Designing a minibinder against an LprI-like domain

The target, a lysozyme inhibitor LprI-like N-terminal domain-containing protein from Chromobacterium alticapitis: MRWPGMGKLGWIGMAGGWLMAASSVLAGPEQPEYQCGQQYRTTQDISDCLGKVVDNLELELTRYLEAAQRRIDRENDKKPDLQGEQAAWRQCVSAHCGDAYDYWRDGSIPYIEAPLCSIRLARERTHHIWEAFLTYPDSTPPLLPEPQL

The starting binder, 93 residues long: SEEKEELRKKILEIYDKYEEKYKEEIEKSKNKKKVFYKMYDKVLDESLEKMDEFGVPEKDQGQFNFNFLMLVVKNKDGKISREKFKKFLDEVI

Folding the sequences together gives this model.
Amino acid sequence: MRWPGMGKLGWIGMAGGWLMAASSVLAGPEQPEYQCGQQYRTTQDISDCLGKVVDNLELELTRYLEAAQRRIDRENDKKPDLQGEQAAWRQCVSAHCGDAYDYWRDGSIPYIEAPLCSIRLARERTHHIWEAFLTYPDSTPPLLPEPQL
Amino acid sequence: SEEKEELRKKILEIYDKYEEKYKEEIEKSKNKKKVFYKMYDKVLDESLEKMDEFGVPEKDQGQFNFNFLMLVVKNKDGKISREKFKKFLDEVI
Repeated sequence: MRWPGMGKLGWIGMAGGWLMAASSVLAGPEQPEYQCGQQYRTTQDISDCLGKVVDNLELELTRYLEAAQRRIDRENDKKPDLQGEQAAWRQCVSAHCGDAYDYWRDGSIPYIEAPLCSIRLARERTHHIWEAFLTYPDSTPPLLPEPQL
Repeated sequence: SEEKEELRKKILEIYDKYEEKYKEEIEKSKNKKKVFYKMYDKVLDESLEKMDEFGVPEKDQGQFNFNFLMLVVKNKDGKISREKFKKFLDEVI
């Protein structure tokens, strides 16, 4: 008897309430890290895929940081300077998600843990930047969309 | 289905085999979580081989791989009990 088709019965092989989006109509398949399990079979290929997700999230973070800095500069203050704050954040992420895990790693599982850690921190950072600098106290639309967590 | 039940049974047998194989190393280790990660790597690799033998499509194998990795990474205790693993198999297979 053949294995039933995986997509027919709506079983979404997500890591369960773990990172499965609450709005499952579009959420689970939309977040790119969940596509890594759909496209690749091996842990190494999944890890490489997750690394690309990190890269894209860092590009998006840079876009939000640049918009925030432009707003700060426009308001004729030039302070805070977000570049220094971002440098500190990158060091924190490297220590927390990268170098410390490399030191204690054995086997292949930590290679997934590190990029998932970076993904989480990048989304949180982008949201914090948006919340702090790209919103208004009234009903004026934000300068950029609210980033997804 | 009967085929899914047999696959779940075979994968649970793989879990039991490696838990026994690593039992002494876990008892002796000062960093038990590292040994659990090594053991679960073996469980995962052999489980994927079993799924391939059963003819599970590659896409479903990848989803199992990802879901298992998330189960392990999110488990702060380091050990995935047999009961928790069985529940996981019932949910994803």

The binder initially presents its second and third helices to the target. Helix 3 runs across target Y34, G37, R41, T43 and I46 toward I109 and I112, while helix 2 meets target W104 and S108. All structures here are computed, as is every verdict on binding; nothing is measured. Each variant mutates the incumbent, the best binder so far, and is compared with it.

1. Would you say M70->T pushes affinity up or down? Prediction: neither, it seems. In helix 3, methionine reaches target L116, whereas the shorter, more polar threonine meets target L26 as the binder repositions. Binder Y37 also loses its hydrogen bond to target E113, so neither original contact looks essential. The incumbent stays.

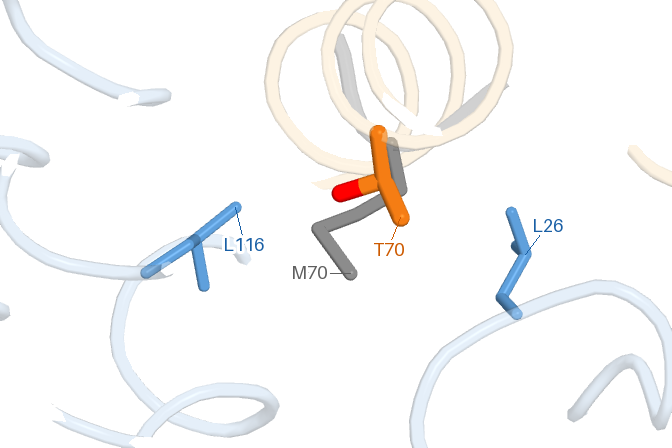
M70->T with target L26 and L116, the old binder overlaid on the new pose; close-ups show old side chains gray, new ones orange and target residues blue. Throughout, dashed lines are the polar contacts of just the one model drawn; the description keeps to bonds found in a majority of the models.

2. Pick the word for binding with M70->F and E91->Q: stronger or weaker? Prediction: weaker. No reliable placement emerges, and the variant is dropped. Binder E91, in helix 4, has no lasting target contact to lose. A rigid ring may fit poorly where M70 meets target L116, but the mutations are not separated.

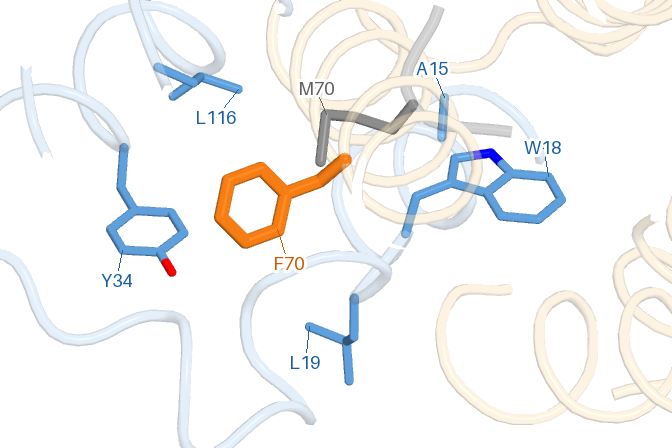
M70->F with target A15, W18, L19, Y34 and L116.

3. Do E3->K, K34->R, Q61->R and F66->R compromise recognition of the target? Prediction: yes, it suffers. Again the placement is uncertain, and the incumbent stands. Binder Q61 hydrogen-bonds to target R41, which an arginine could repel, and F66 covers target Y34 and I46, an awkward place for a charge. Either could contribute, as could the other two mutations.

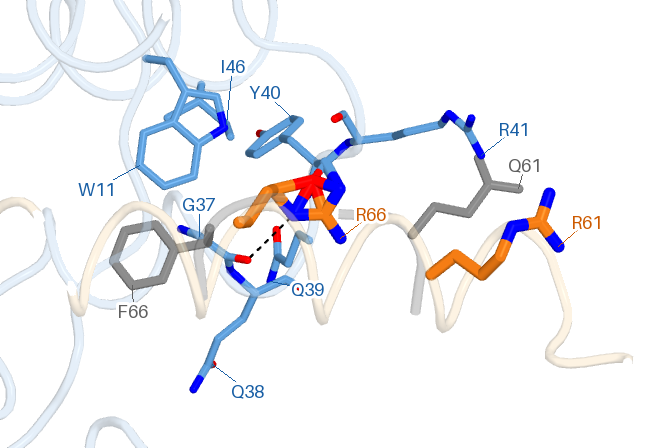
F66->R and Q61->R with target W11, G37, Q38, Q39, Y40, R41 and I46.

4. Do Y37->S, D52->Q, L71->F and V73->I help or hurt? Prediction: they help. In helix 3, valine touches only target E113, while isoleucine, one carbon larger, also reaches I109 and I112. In helix 2, serine gives up tyrosine's contacts with target I109 and E113 and settles against W104. Binder Q52 only grazes target R41, and F71 has no regular partner. Better hydrophobic coverage is a plausible cause, though unisolated. All four enter the incumbent.

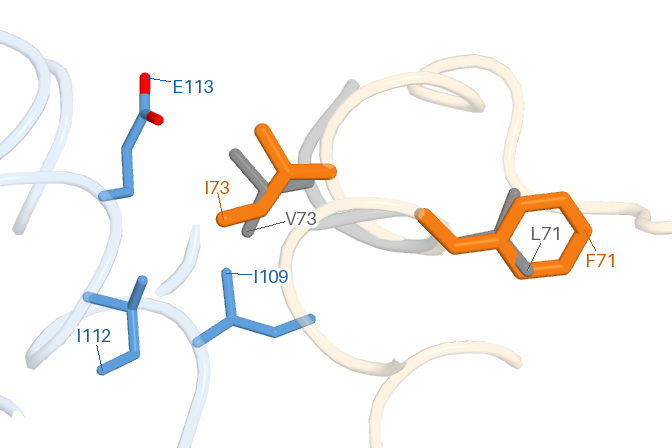
V73->I and L71->F with target I109, I112 and E113, the old binder overlaid on the new pose.

5. Is F54->H with I93->V neutral for binding? Prediction: yes, about neutral. Binder F54 merely brushes target W18, and the terminal I93 brushes target L19 and M20. Their replacements hold no contacts, suggesting that these fringe encounters matter little. Neither is kept.

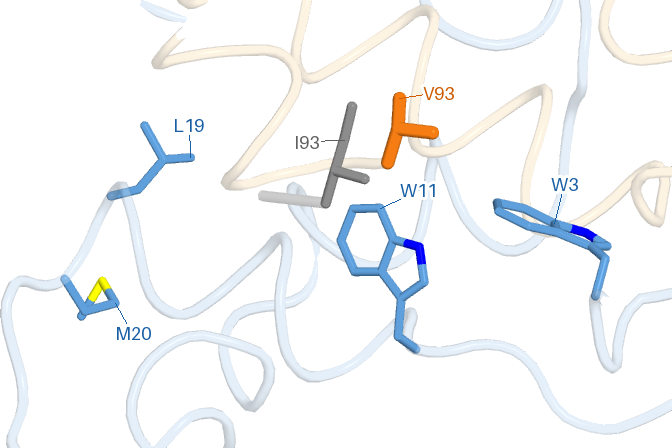
I93->V with target W3, W11, L19 and M20.

6. In your view, do K4->A and V56->F move affinity up or down? Prediction: apparently neither way. Alanine in helix 1 loses lysine's contacts with target W18 and L19, including a hydrogen bond to the L19 backbone. Binder loop position 56 stays disengaged with either residue. The helix 1 contacts seem dispensable, and the incumbent remains.

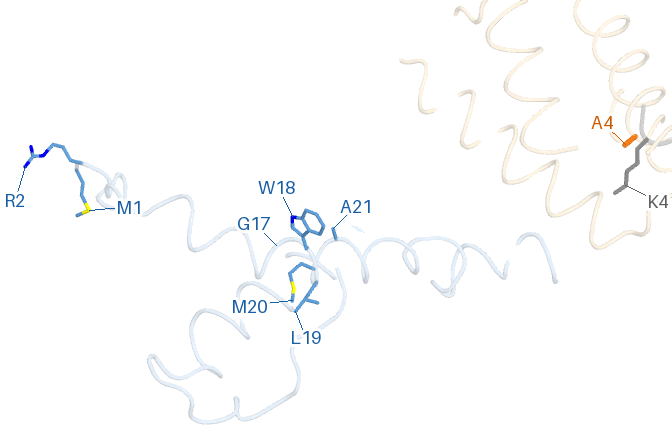
K4->A with target M1, R2, G17, W18, L19, M20 and A21.

7. Is binding with F66->L stronger or weaker? Prediction: stronger. In helix 3, phenylalanine touches target E33, Y34, I46, L50 and I112, while leucine rests against G37. The lost contacts do not explain the gain; perhaps a smaller hydrophobic side chain lets the helix seat more comfortably. L66 is carried forward.

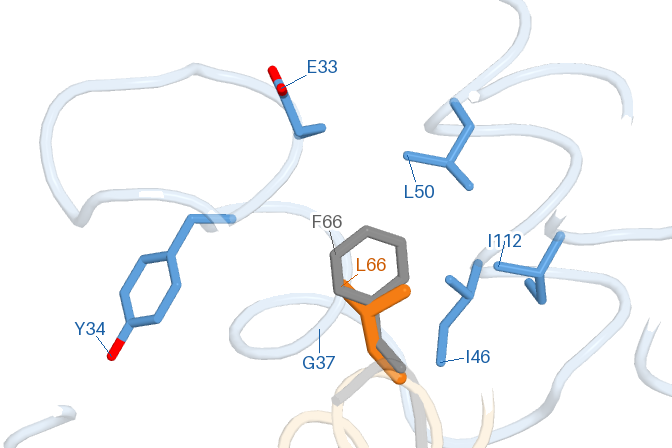
F66->L with target E33, Y34, G37, I46, L50 and I112.

8. Does L69->H compromise recognition? Prediction: no, recognition improves. Leucine in helix 3 lies against target S108 and I112. Histidine keeps both, adds T43 and I109, and hydrogen-bonds to S108. A ring with polar nitrogens seems to suit this mix of hydroxyls and hydrocarbon, even though binder Q63 loses a hydrogen bond to target Q38 and binder M70 leaves target L116. H69 joins the incumbent.

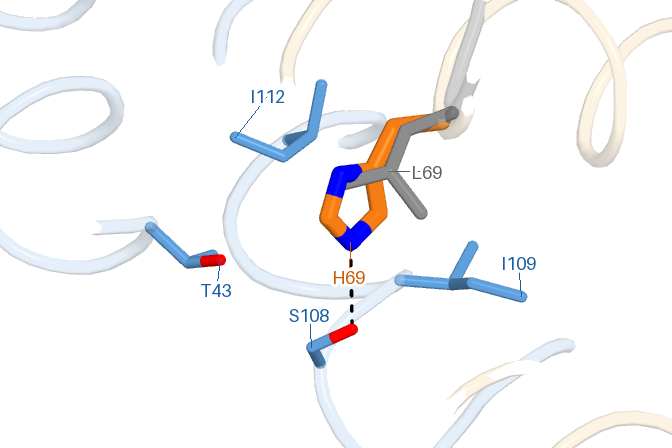
L69->H with target T43, S108, I109 and I112.

9. Do L44->V, K59->P, V72->G and I73->V help or hurt? Prediction: they hurt badly. Shrinking binder position 72 forfeits target W104 and I109, and shrinking 73 forfeits I109, I112 and E113. Binder H69 also slips off target T43 and S108. P59 still meets target Q38, and V44 makes no lasting contact. Lost hydrophobic cover is the likeliest cause, although glycine and proline can also unsettle a helix. The variant is discarded.

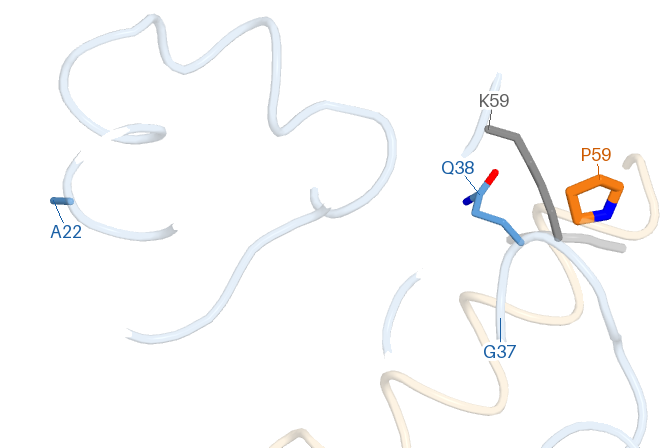
K59->P with target A22, G37 and Q38.

10. Are K4->R, R8->K, L66->F and H69->L neutral together? Prediction: no, they are highly detrimental. Leucine at 69 loses target T43 and the hydrogen bond to S108, while phenylalanine at 66 trades target G37 for I46, L50 and I112. In helix 1, R4 switches from target W18 to W3, and K8 stays uninvolved. Undoing two individually favorable mutations probably explains the fall. The incumbent holds.

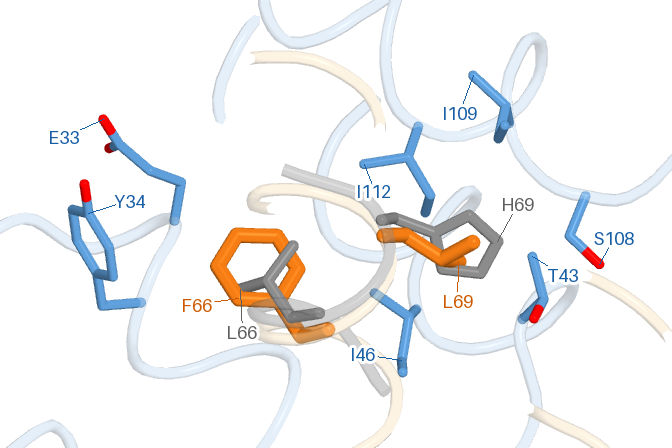
L66->F and H69->L with target E33, Y34, T43, I46, S108, I109 and I112.

11. Which way do you expect K33->Q and F54->L to push affinity? Prediction: up. In helix 2, glutamine stays against target Y103 and W104 but loses lysine's hydrogen bond to the Y103 backbone. Leucine gives up a faint touch on target M6. As the binder resettles, its S37 and K76 gain contact with target W104. Fuller enclosure of that ring may be the benefit, though neither mutation can be credited alone. Both are kept.

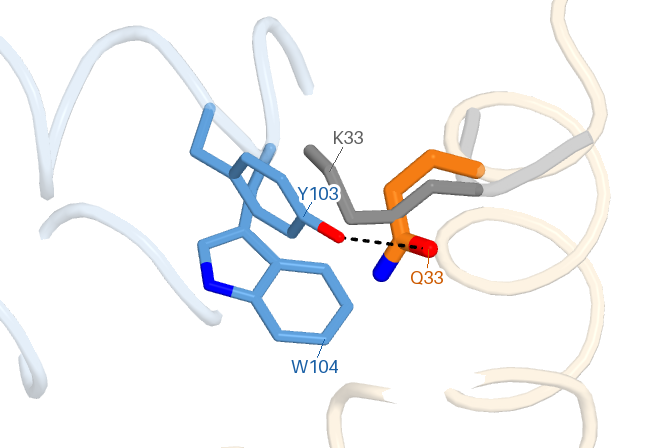
K33->Q with target Y103 and W104.

12. Choose one for binding with L44->W: stronger or weaker? Prediction: much weaker. Leucine in helix 2 just skims target S108, and tryptophan only skims T43 and S108, yet binder H69 loses its contact with T43. The bulky ring probably crowds the histidine's site. L44 stays.

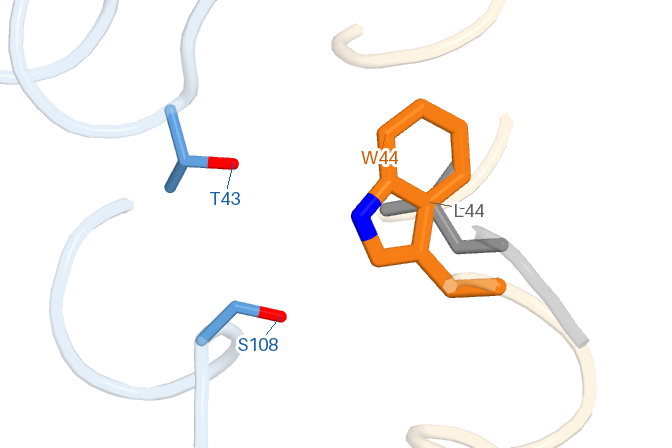
L44->W with target T43 and S108.

13. Does E3->F compromise recognition? Prediction: no, it is essentially unaffected. Glutamate in helix 1 hardly reaches target M14 and W18, and phenylalanine finds no consistent partner. A hydrophobic ring seems to offer little this far out, and the incumbent is retained.

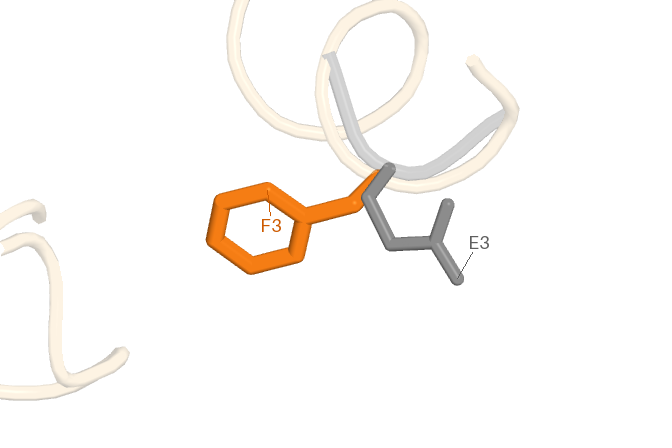
E3->F, the old binder overlaid on the new pose, with no target residue near enough to draw.

14. Do L7->G, P57->K, K59->N and K76->E help or hurt? Prediction: they hurt. In a binder loop, K76 lies along target Y103 and W104; E76 retains only a backbone-mediated hydrogen bond to Y103. Binder S37 loses W104 too. N59 still meets target Q38, G7 grazes target W18, and K57 stays free. Uncovering W104 may be the cost, though glycine could also loosen helix 1. None is adopted.

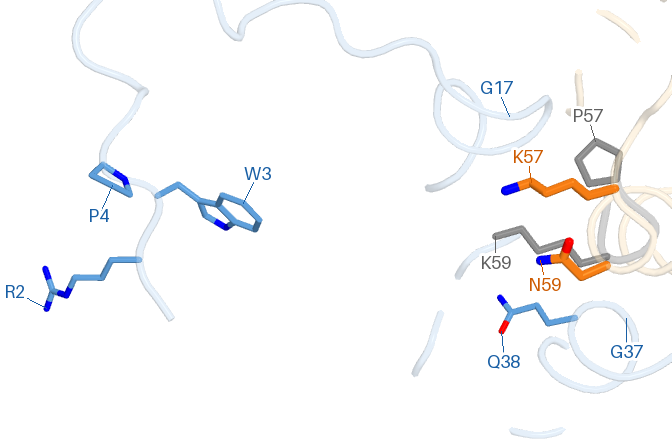
K59->N and P57->K with target R2, W3, P4, G17, G37 and Q38.

15. Are L7->F, L48->D, Q61->N and Q63->K neutral as a set? Prediction: no, they are detrimental. D48 gains a salt bridge to target R41, and F7 reaches target W3. N61 still touches R41, and K63 preserves the backbone hydrogen bond to target G37. However, binder N65 loses its bond to the R41 backbone, and binder S37 leaves target W104. These losses may outweigh the new contacts, so the incumbent stands.

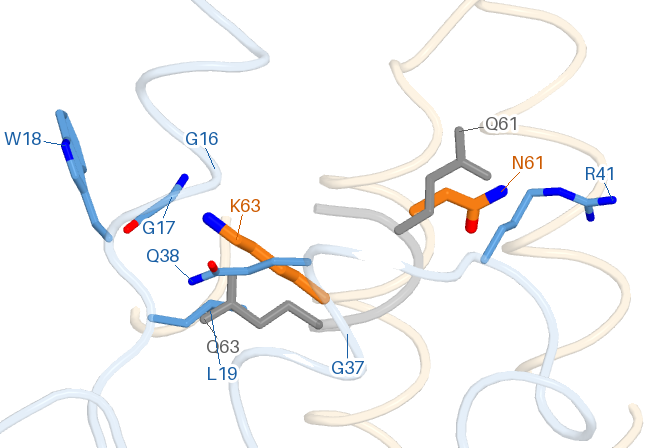
Q63->K and Q61->N with target G16, G17, W18, L19, G37, Q38 and R41.

The best design is variant 11, predicted to bind far better than the start. It carries K33->Q, Y37->S, D52->Q, F54->L, F66->L, L69->H, L71->F and V73->I.

Its sequence: SEEKEELRKKILEIYDKYEEKYKEEIEKSKNKQKVFSKMYDKVLDESLEKMQELGVPEKDQGQFNLNFHMFVIKNKDGKISREKFKKFLDEVI

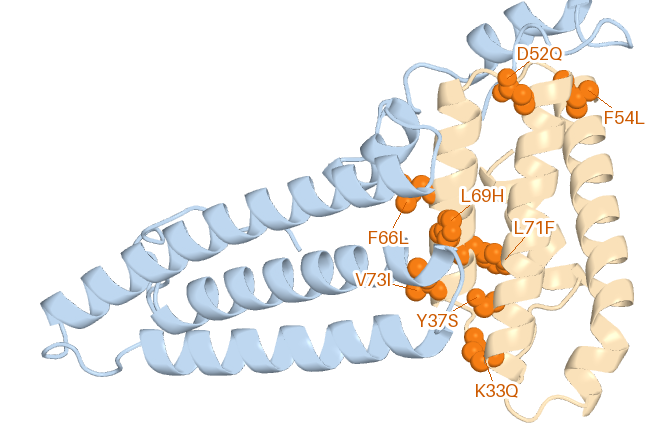
The whole final complex, target pale blue and binder pale orange, with side chains that differ from the start as orange spheres.

What does this target want? The predictions favor a closely fitted helix 3. The clearest preferences, each tested alone, are leucine over phenylalanine at binder position 66, against target Y34 and G37, and histidine over leucine at 69, hydrogen-bonding to target S108. Grouped mutations suggest keeping hydrophobic V72 and I73 over target I109 and I112, and surrounding target W104 with binder Q33, S37, V72 and the long side chain of K76.

Polar anchors also persist, though none is tested alone: binder D41 bonds to target S108, binder N65 to target T43 and the R41 backbone, and the backbone of binder Q63 to target G37.

The predictions argue against tryptophan at binder position 44 and, less directly, against shrinking 72 and 73 or placing arginines at 61 and 66. Contacts with the target's N-terminal stretch appear to earn little.